# Antibody Fv recognition of a Bdellovibrio KH domain-containing protein

The target, a KH domain-containing protein from Bdellovibrio: MSEQEKLDARETGKKILHSILHEMLDHAEKVCVEYSVGDRTTVYKVNCHPQSLGQLIGSKGKNIGGIRAVISAMMARKGIRAIIEIPYVAHNNTRMEFSE

The starting Fv, numbered sequentially along each chain: VH: QVQLKQSGPGLVQPSQSLSITCTVSGFSVDYNRIHWVRQSPGKGLEWLGLIDSDGDAEYSPAFISRLSISEDNSKSQVFFKMNSLQADDTAIYFCARDNLLISDNVMAYWGQGTSVTVSS VL: DIVMTQSQKFMSTTVGDRVSITCKASQNKDIMVAWYQQKPGQSPKLLIYSDDRRYTGVPDRFTGSGSGTDFTLTISNMQSEDLADYFCQQNNLGGTLTFGGGTKLEIK

Here is the predicted structure of the unmutated complex.
């Protein structure tokens, strides 16, 4: 698969993921999807309004779990390993970078 | 800083019940799931079940008949109760919090463990 | 249930070596694997999630790899503090979570 075909596939995944979240979450105008390409894994990073985080995760994590399963399967057909992270928690987990 | 602190008895007689309390503290996302895992020399790490922040519990099929997980969110506490203990239930029992923001069912934070010995 | 097998129960190594710990799933169910380190008397600590993503604060000498049923944790430039037990864990959508039996790293 050419690098252009992989780029197109990643952009398609970004649009589909954004569309799902836009329809699913309150405060849809705050939905943002970006991605980075690592050595073996494309990482989709999702942000939304803080009040919509519960809708994104869903009871028992079922909403985010289902979204991960669909996106992973879709991208795997194109030879791309993809995962989804919600960087909101990164603020809490990066405290050690500044404190000492 | 997320912390999980466990309490409960260390010595249990056969056929009795085990109760452990896991108290969760620190800055964390609102949507925590607490897993229970035990560790024994013969069987290694075994997942026992979980409870989500809505109070819904899921149990491993191997333990569902004798395991109960409940919560008191006002005290940030999760309660583990297992009935009818036998010698092969001797293990270290852990509560652990997963981090759904990075992946499904990945236990980023662990309690210190409760060492349980079942003897006559 | 998906059985996770770590075929090497013990591995002898020396400081500075490159060590690879393997974990094999009994079924190809599009799982993702996490890796934990456990030192004596301590709780497991998360090292790797989603097969190859390093958790915050984990040194970059720890790398995860693999897909399908075959997964590997590699420790480059082995350090004395890396002597520990290592466990893989699979996620399971709608089922029981399972762990590998563990691999203990020992000094040669």
């Amino acid at each position: 698969m050419s690098e252009q075909e992989k780029l197109d596939a990643r952009e398609t995944g970004k649009k589909i993921l954004h569309s799902i979240l836009h329809e699913m979450l309150d405060h849809a105008e705050k939905v943002c999807v970006e991605y980075s390409v690592g050595d073996r894994t494309t990482v989709y990073k999702v942000n939304c309004h803080p009040q919509s985080l519960g809708q994104l995760i869903g009871s028992k994590g079922k909403n985010i779990g289902g979204i991960r399963a669909v996106i992973s399967a879709m991208m795997a057909r194109k030879g791309i390993r993809a995962i989804i992270e919600i960087p909101y928690v990164a603020h809490n987990n990066t405290r050690m970078e500044f404190s000492e | 800083q997320v912390q999980l602190k466990q309490s409960g008895p260390g010595l249990v007689q056969p056929s009795q019940s085990l109760s452990i309390t896991c108290t969760v503290s620190g800055f964390s996302v609102d949507y925590n799931r607490i897993h229970w895992v035990r560790q024994s020399p013969g069987k290694g790490l075994e997942w026992l079940g979980l409870i989500d922040s809505d109070g819904d519990a899921e149990y491993s099929p191997a333990f569902i008949s004798r395991l109960s997980i409940s919560e008191d969110n006002s005290k940030s506490q999760v309660f583990f109760k297992m009935n009818s203990l036998q010698a092969d239930d001797t293990a270290i029992y852990f509560c652990a919090r997963d981090n759904l923001l990075i992946s499904d069912n990945v236990m980023a934070y662990w309690g210190q463990g409760t060492s349980v010995t079942v003897s006559s | 249930d998906i059985v996770m097998t770590q075929s090497q129960k013990f591995m002898s190594t020396t400081v500075g070596d490159r060590v690879s710990i393997t974990c094999k799933a009994s079924q190809n169910k599009d799982i993702m694997v996490a890796w934990y380190q456990q030192k004596p008397g301590q709780s497991p600590k998360l090292l790797i999630y989603s097969d190859d993503r390093r958790y915050t604060g984990v040194p970059d000498r720890f790398t995860g790899s693999g897909s399908g049923t075959d997964f590997t944790l590699t420790i480059s430039n082995m350090q004395s503090e890396d002597l520990a037990d290592y466990f893989c864990q699979q996620n399971n959508l709608g089922g029981t979570l399972t762990f590998g039996g563990g691999t203990k790293l020992e000094i040669k």

All structures and binding outcomes here come from computational prediction, not measurement.

## 1. VH Y31F + VL R53K

This pair is predicted to be damaging. In the starting design, VH Y31 in CDR-H1 rests against target G54 and I57, while VL R53 in CDR-L2 lies on target V43 and I83 and forms a salt bridge with E85. The edits remove a hydroxyl and exchange a broad guanidinium group for a compact amine. The mutant cannot be placed reliably, so the responsible change is unclear, and the starting sequence remains the working design.

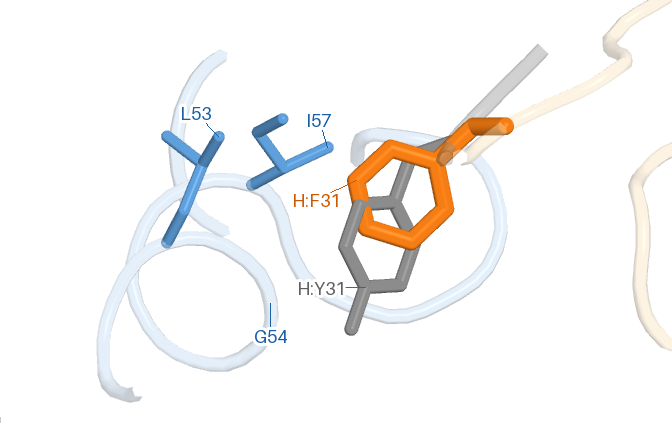
VH Y31F laid onto the earlier pose near target L53, G54 and I57, with the old side chain gray, the new one orange and target residues blue. In every panel, a dashed line is a polar contact in that particular model; only those that persist from model to model count as bonds in the text.

## 2. VH N99S + VL D30P

The prediction for these edits is severely damaging. Neither VH N99 in CDR-H3 nor VL D30 in CDR-L1 has a steady target contact, and the mutant has no dependable pose. Proline's restricted backbone or the loss of the asparagine amide might disturb loop shape, but the contacts offer no explanation.

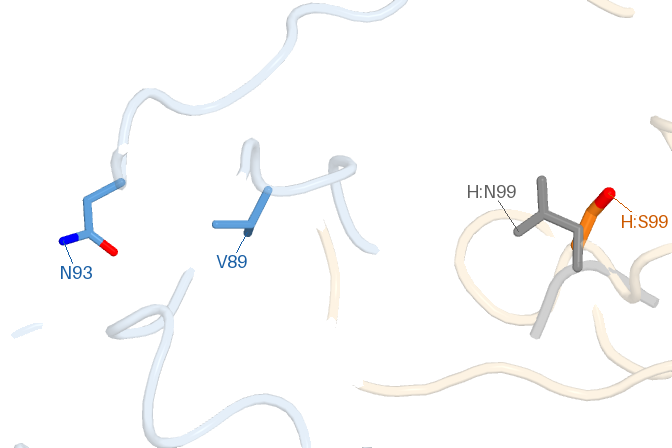
VH N99S with target V89 and N93.

## 3. VL D51I

VL D51I is predicted to be advantageous and enters the working design. The CDR-L2 aspartate both packs against target R81 and forms a salt bridge with it. Isoleucine keeps only the packing, the pose shifts, and the backbone of framework residue VL G66 gains a hydrogen bond to R81. Since neighboring VL D52 already supplies a negative charge, a nonpolar surface may serve this long side chain better than a second carboxylate.

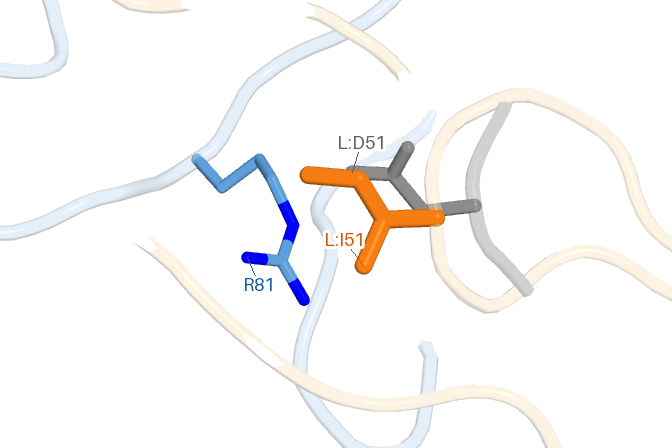
VL D51I with target R81.

## 4. VH L100T

Threonine at this CDR-H3 position is predicted to be highly damaging. The residue's backbone hydrogen bond to target R68 survives, but the bond from VH D52 to the target K60 backbone disappears, and the VL backbone bond to target R81 moves from G66 to S50. A short, polar, β-branched residue may support the loop less well than leucine, which is retained.

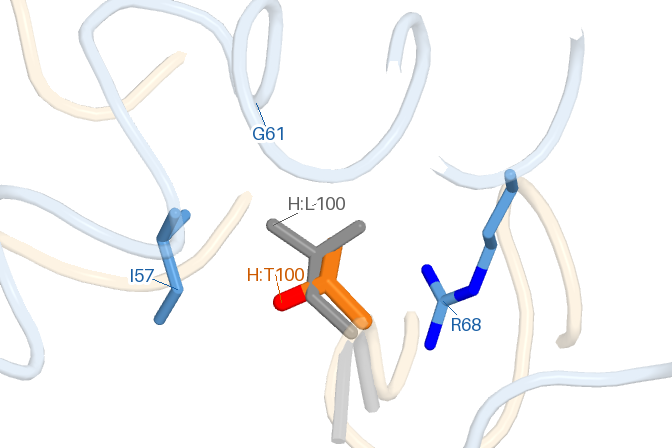
VH L100T with target I57, G61 and R68.

## 5. VH D56N + VH S103N

Together, these edits are predicted to be strongly damaging. VH D56 in CDR-H2 packs against target K60, whereas the neutral asparagine only grazes it. VH position 103 in CDR-H3 stays marginal to target R68. The pose shifts, VH Y31 leaves target L53, and both VH R33 and D52 lose hydrogen bonds to the K60 backbone. Removing negative charge beside a lysine is a plausible cause, though neither edit is tested alone.

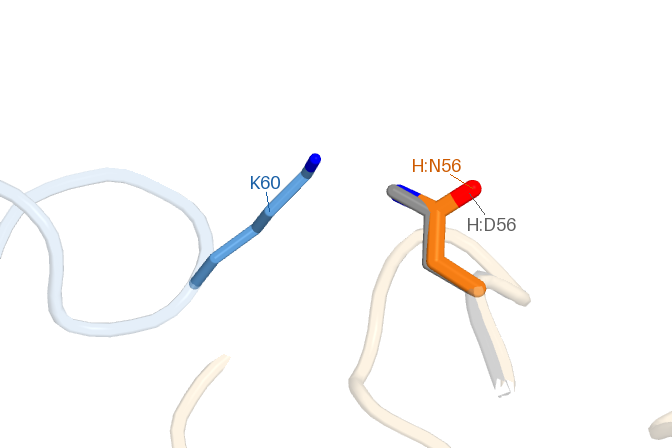
VH D56N near target K60, with the old binder laid onto the new pose.

## 6. VH S28V + VL S50I

This mutant also carries a severely damaging prediction. VH S28 in CDR-H1 has no consistent target partner, while VL S50 in CDR-L2 sits against target I83. Isoleucine might crowd a space that suits serine, but without a reliable mutant pose this remains conjecture. Both serines stay.

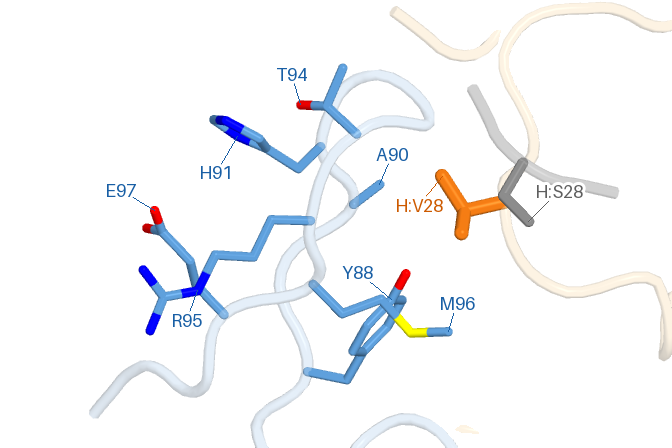
VH S28V with target Y88, A90, H91 and T94 through E97.

## 7. VH Y31F + VH D104N

The combination is predicted to be tolerated, with no clear gain, and is not carried forward. Phenylalanine preserves the packing on target L53, G54 and I57 but gives up tyrosine's hydrogen bond to the G54 backbone. In CDR-H3, VH N104 replaces a salt bridge to target R68 with a hydrogen bond. The pose shifts, and VH D52 loses its bond to the target K60 backbone. The ring at VH 31 seems to matter more than its hydroxyl, which casts some suspicion on VL R53K in mutant 1, although the backgrounds differ.

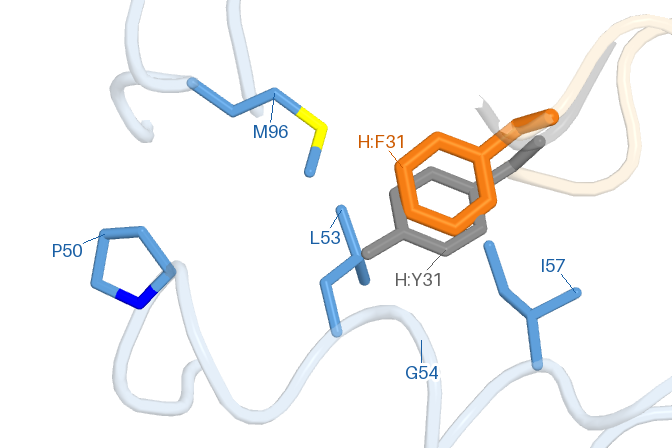
VH Y31F with target P50, L53, G54, I57 and M96.

## 8. VH F27V + VH I102Q

These edits are predicted to be damaging and are discarded. VH F27 in CDR-H1 brushes target M96, and valine makes no steady contact. Glutamine at CDR-H3 position 102, like isoleucine, only skims target R68, I84 and E85. Elsewhere, VH R33 loses its bond to the target K60 backbone, and VL Y49 no longer packs on target E85. The two original hydrophobic residues may help position their loops.

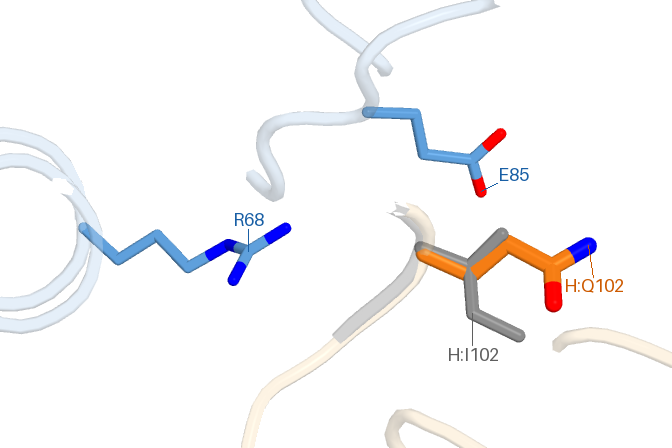
VH I102Q with target R68 and E85.

## 9. VH D104N + VH M107L

This CDR-H3 pair is predicted to be advantageous, and both edits join the working design. VH N104 again hydrogen-bonds to target R68 in place of the salt bridge, while neither methionine nor leucine at VH 107 steadily touches the target. VH D56 gains a salt bridge with target K60 as VH D52 loses its bond to the K60 backbone. Because D104N also appears in the unimproved mutant 7, the benefit may depend on its partner edit.

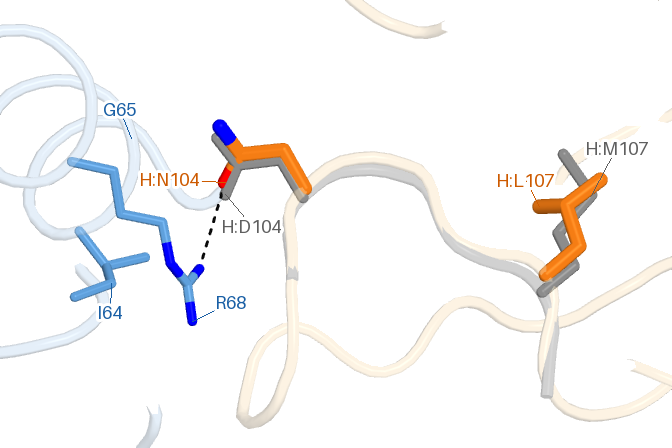
VH D104N + VH M107L with target I64, G65 and R68.

## 10. VH F27Y + VH Y31H

Both CDR-H1 edits together are predicted to be tolerated, leaving the working design unchanged. Tyrosine at VH 27 extends the packing from target N92 to A90 and H91, and histidine at VH 31 still covers target G54 and I57. VL L93 also gains contact with target A69. Rings of differing polarity appear to fit here, but the wider contact brings no clear benefit.

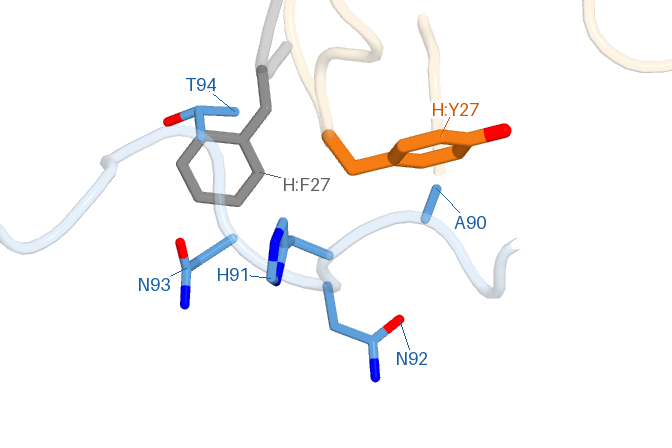
VH F27Y with target A90, H91, N92, N93 and T94.

## 11. VH R33N + VH E58D

These edits are predicted to be strongly advantageous and are carried forward. In CDR-H1, asparagine preserves arginine's hydrogen bond to the target K60 backbone and also packs against that lysine. In CDR-H2, VH D58 reaches K60 where glutamate had no steady contact.

The pose shifts, bringing VH L50 against K60 and VH L100 against target G61. VH D52 takes over the hydrogen bond to target S59 from VH D54, and VH D56 loses its packing and salt bridge with K60. Removing a bulky positive neighbor may let the lysine settle among shorter side chains, though the two edits' contributions cannot be separated.

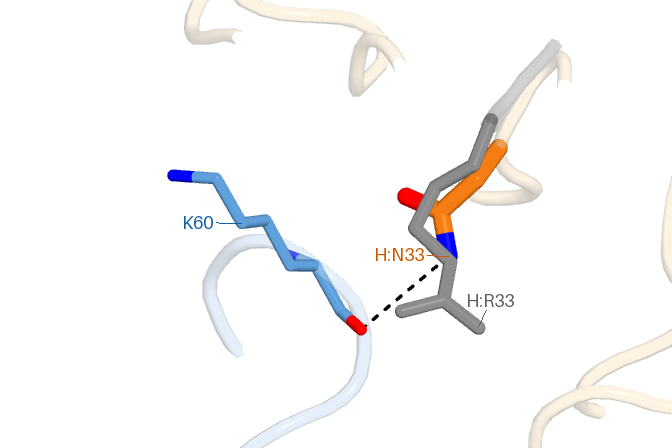
VH R33N with target K60.

## 12. VH D52F + VL M32R

The predicted effect is severely damaging. VH D52 in CDR-H2 provides a hydrogen bond to target S59 and a salt bridge to K60, while phenylalanine offers only packing on K60. In CDR-L1, arginine at VL 32 keeps contact with target R81 and bonds to S72, but loses methionine's packing on I83. The pose shifts, and VH N33 and L50 release K60, which pairs with VH D56 again. Dismantling the lysine site and placing positive charge beside R81 could each contribute.

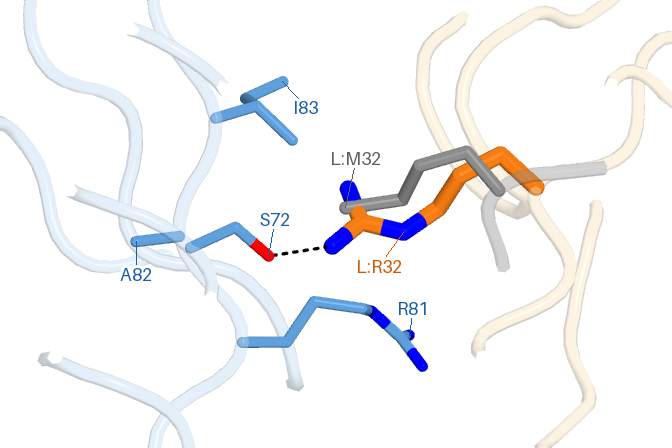
VL M32R with target S72, R81, A82 and I83.

## 13. VH L100M

Methionine here is predicted to be damaging, so leucine stays. It keeps the packing on target G61 and the backbone bond to R68, and additionally reaches I57, while VL D30 gains a bond to target S72. However, VH N33 and N104 lose hydrogen bonds to the backbones of target K60 and G61, respectively, and VH L101 leaves target M96. Taken with the threonine mutant, this suggests that leucine's particular shape keeps the surrounding contacts aligned.

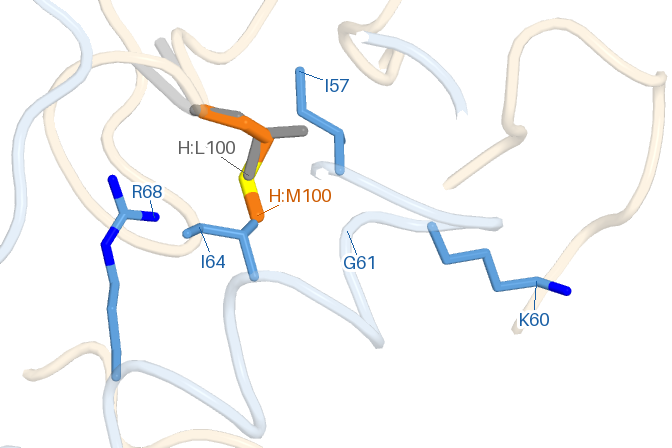
VH L100M with target I57, K60, G61, I64 and R68.

## 14. VH S103E + VL T56K

This mutant's edits are predicted to be tolerated but are not adopted. Glutamate turns a glancing CDR-H3 contact with target R68 into a salt bridge, and the new CDR-L2 lysine just reaches target E100, where threonine had no steady partner. VH L101 loses its packing on target M96. The new charge pair may be offset by that loss or by the cost of shedding water.

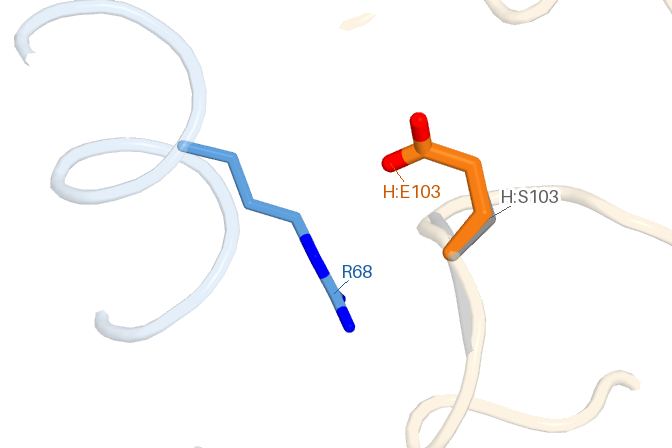
VH S103E with target R68.

## 15. VL Y55D + VL T56E

Two added acids in CDR-L2 are predicted to be tolerated, without displacing the working design. Neither position steadily contacts the target before or after the edits, and VH L101 again loses target M96. These charges probably remain in solvent.

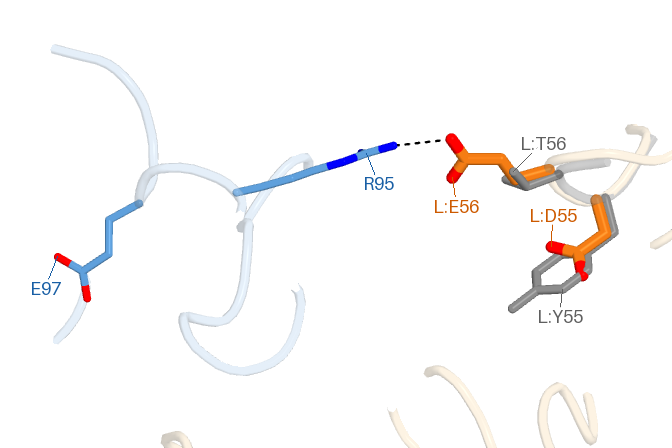
VL Y55D + VL T56E with target R95 and E97.

## The resulting design

The best design carries VL D51I and VH R33N + E58D + D104N + M107L. It has a confidently modelled interface, and its predicted binding is far better than that of the starting Fv.

Its sequence: VH: QVQLKQSGPGLVQPSQSLSITCTVSGFSVDYNNIHWVRQSPGKGLEWLGLIDSDGDADYSPAFISRLSISEDNSKSQVFFKMNSLQADDTAIYFCARDNLLISNNVLAYWGQGTSVTVSS VL: DIVMTQSQKFMSTTVGDRVSITCKASQNKDIMVAWYQQKPGQSPKLLIYSIDRRYTGVPDRFTGSGSGTDFTLTISNMQSEDLADYFCQQNNLGGTLTFGGGTKLEIK

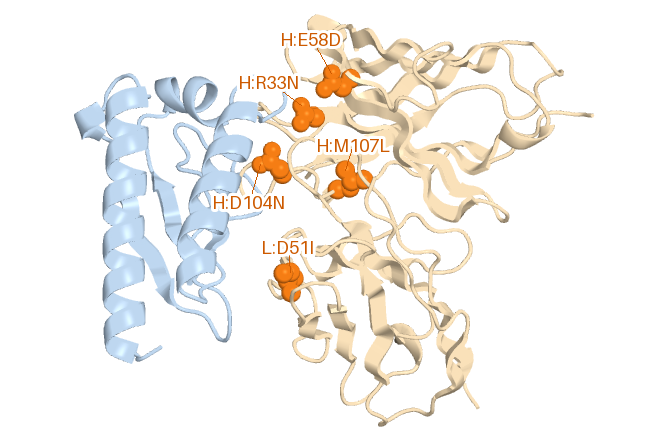
The final complex, with the target pale blue, the binder pale orange and side chains that differ from the start as orange spheres.

## What this target wants from a binder

The predictions favor surrounding target K60 with VH N33, L50, D52 and D58, which combine compact polar groups, nonpolar packing and a salt bridge. A ring at VH 31 covers target G54 and I57. In CDR-H3, they favor leucine at VH 100 against target G61, with VH L101 packing on target I86, Y88 and M96 and pairing with the I86 backbone. Target R68 is held by hydrogen bonds from the loop's backbone and VH N104, and needs no salt bridge.

On VL, the favored arrangement gives target R81 nonpolar contact from M32 and I51 and an acidic partner in D52. A small VL S50 lies against target I83, while VL Y49 and R53 engage target E85.

The predictions argue against replacing VH L100 with threonine or methionine. Less certainly, because these edits come in pairs, they disfavor bulky residues at VH 52 or VL 50, arginine at VL 32, lysine at VL 53 and proline at VL 30. Extra peripheral contacts and charges bring no clear predicted gain.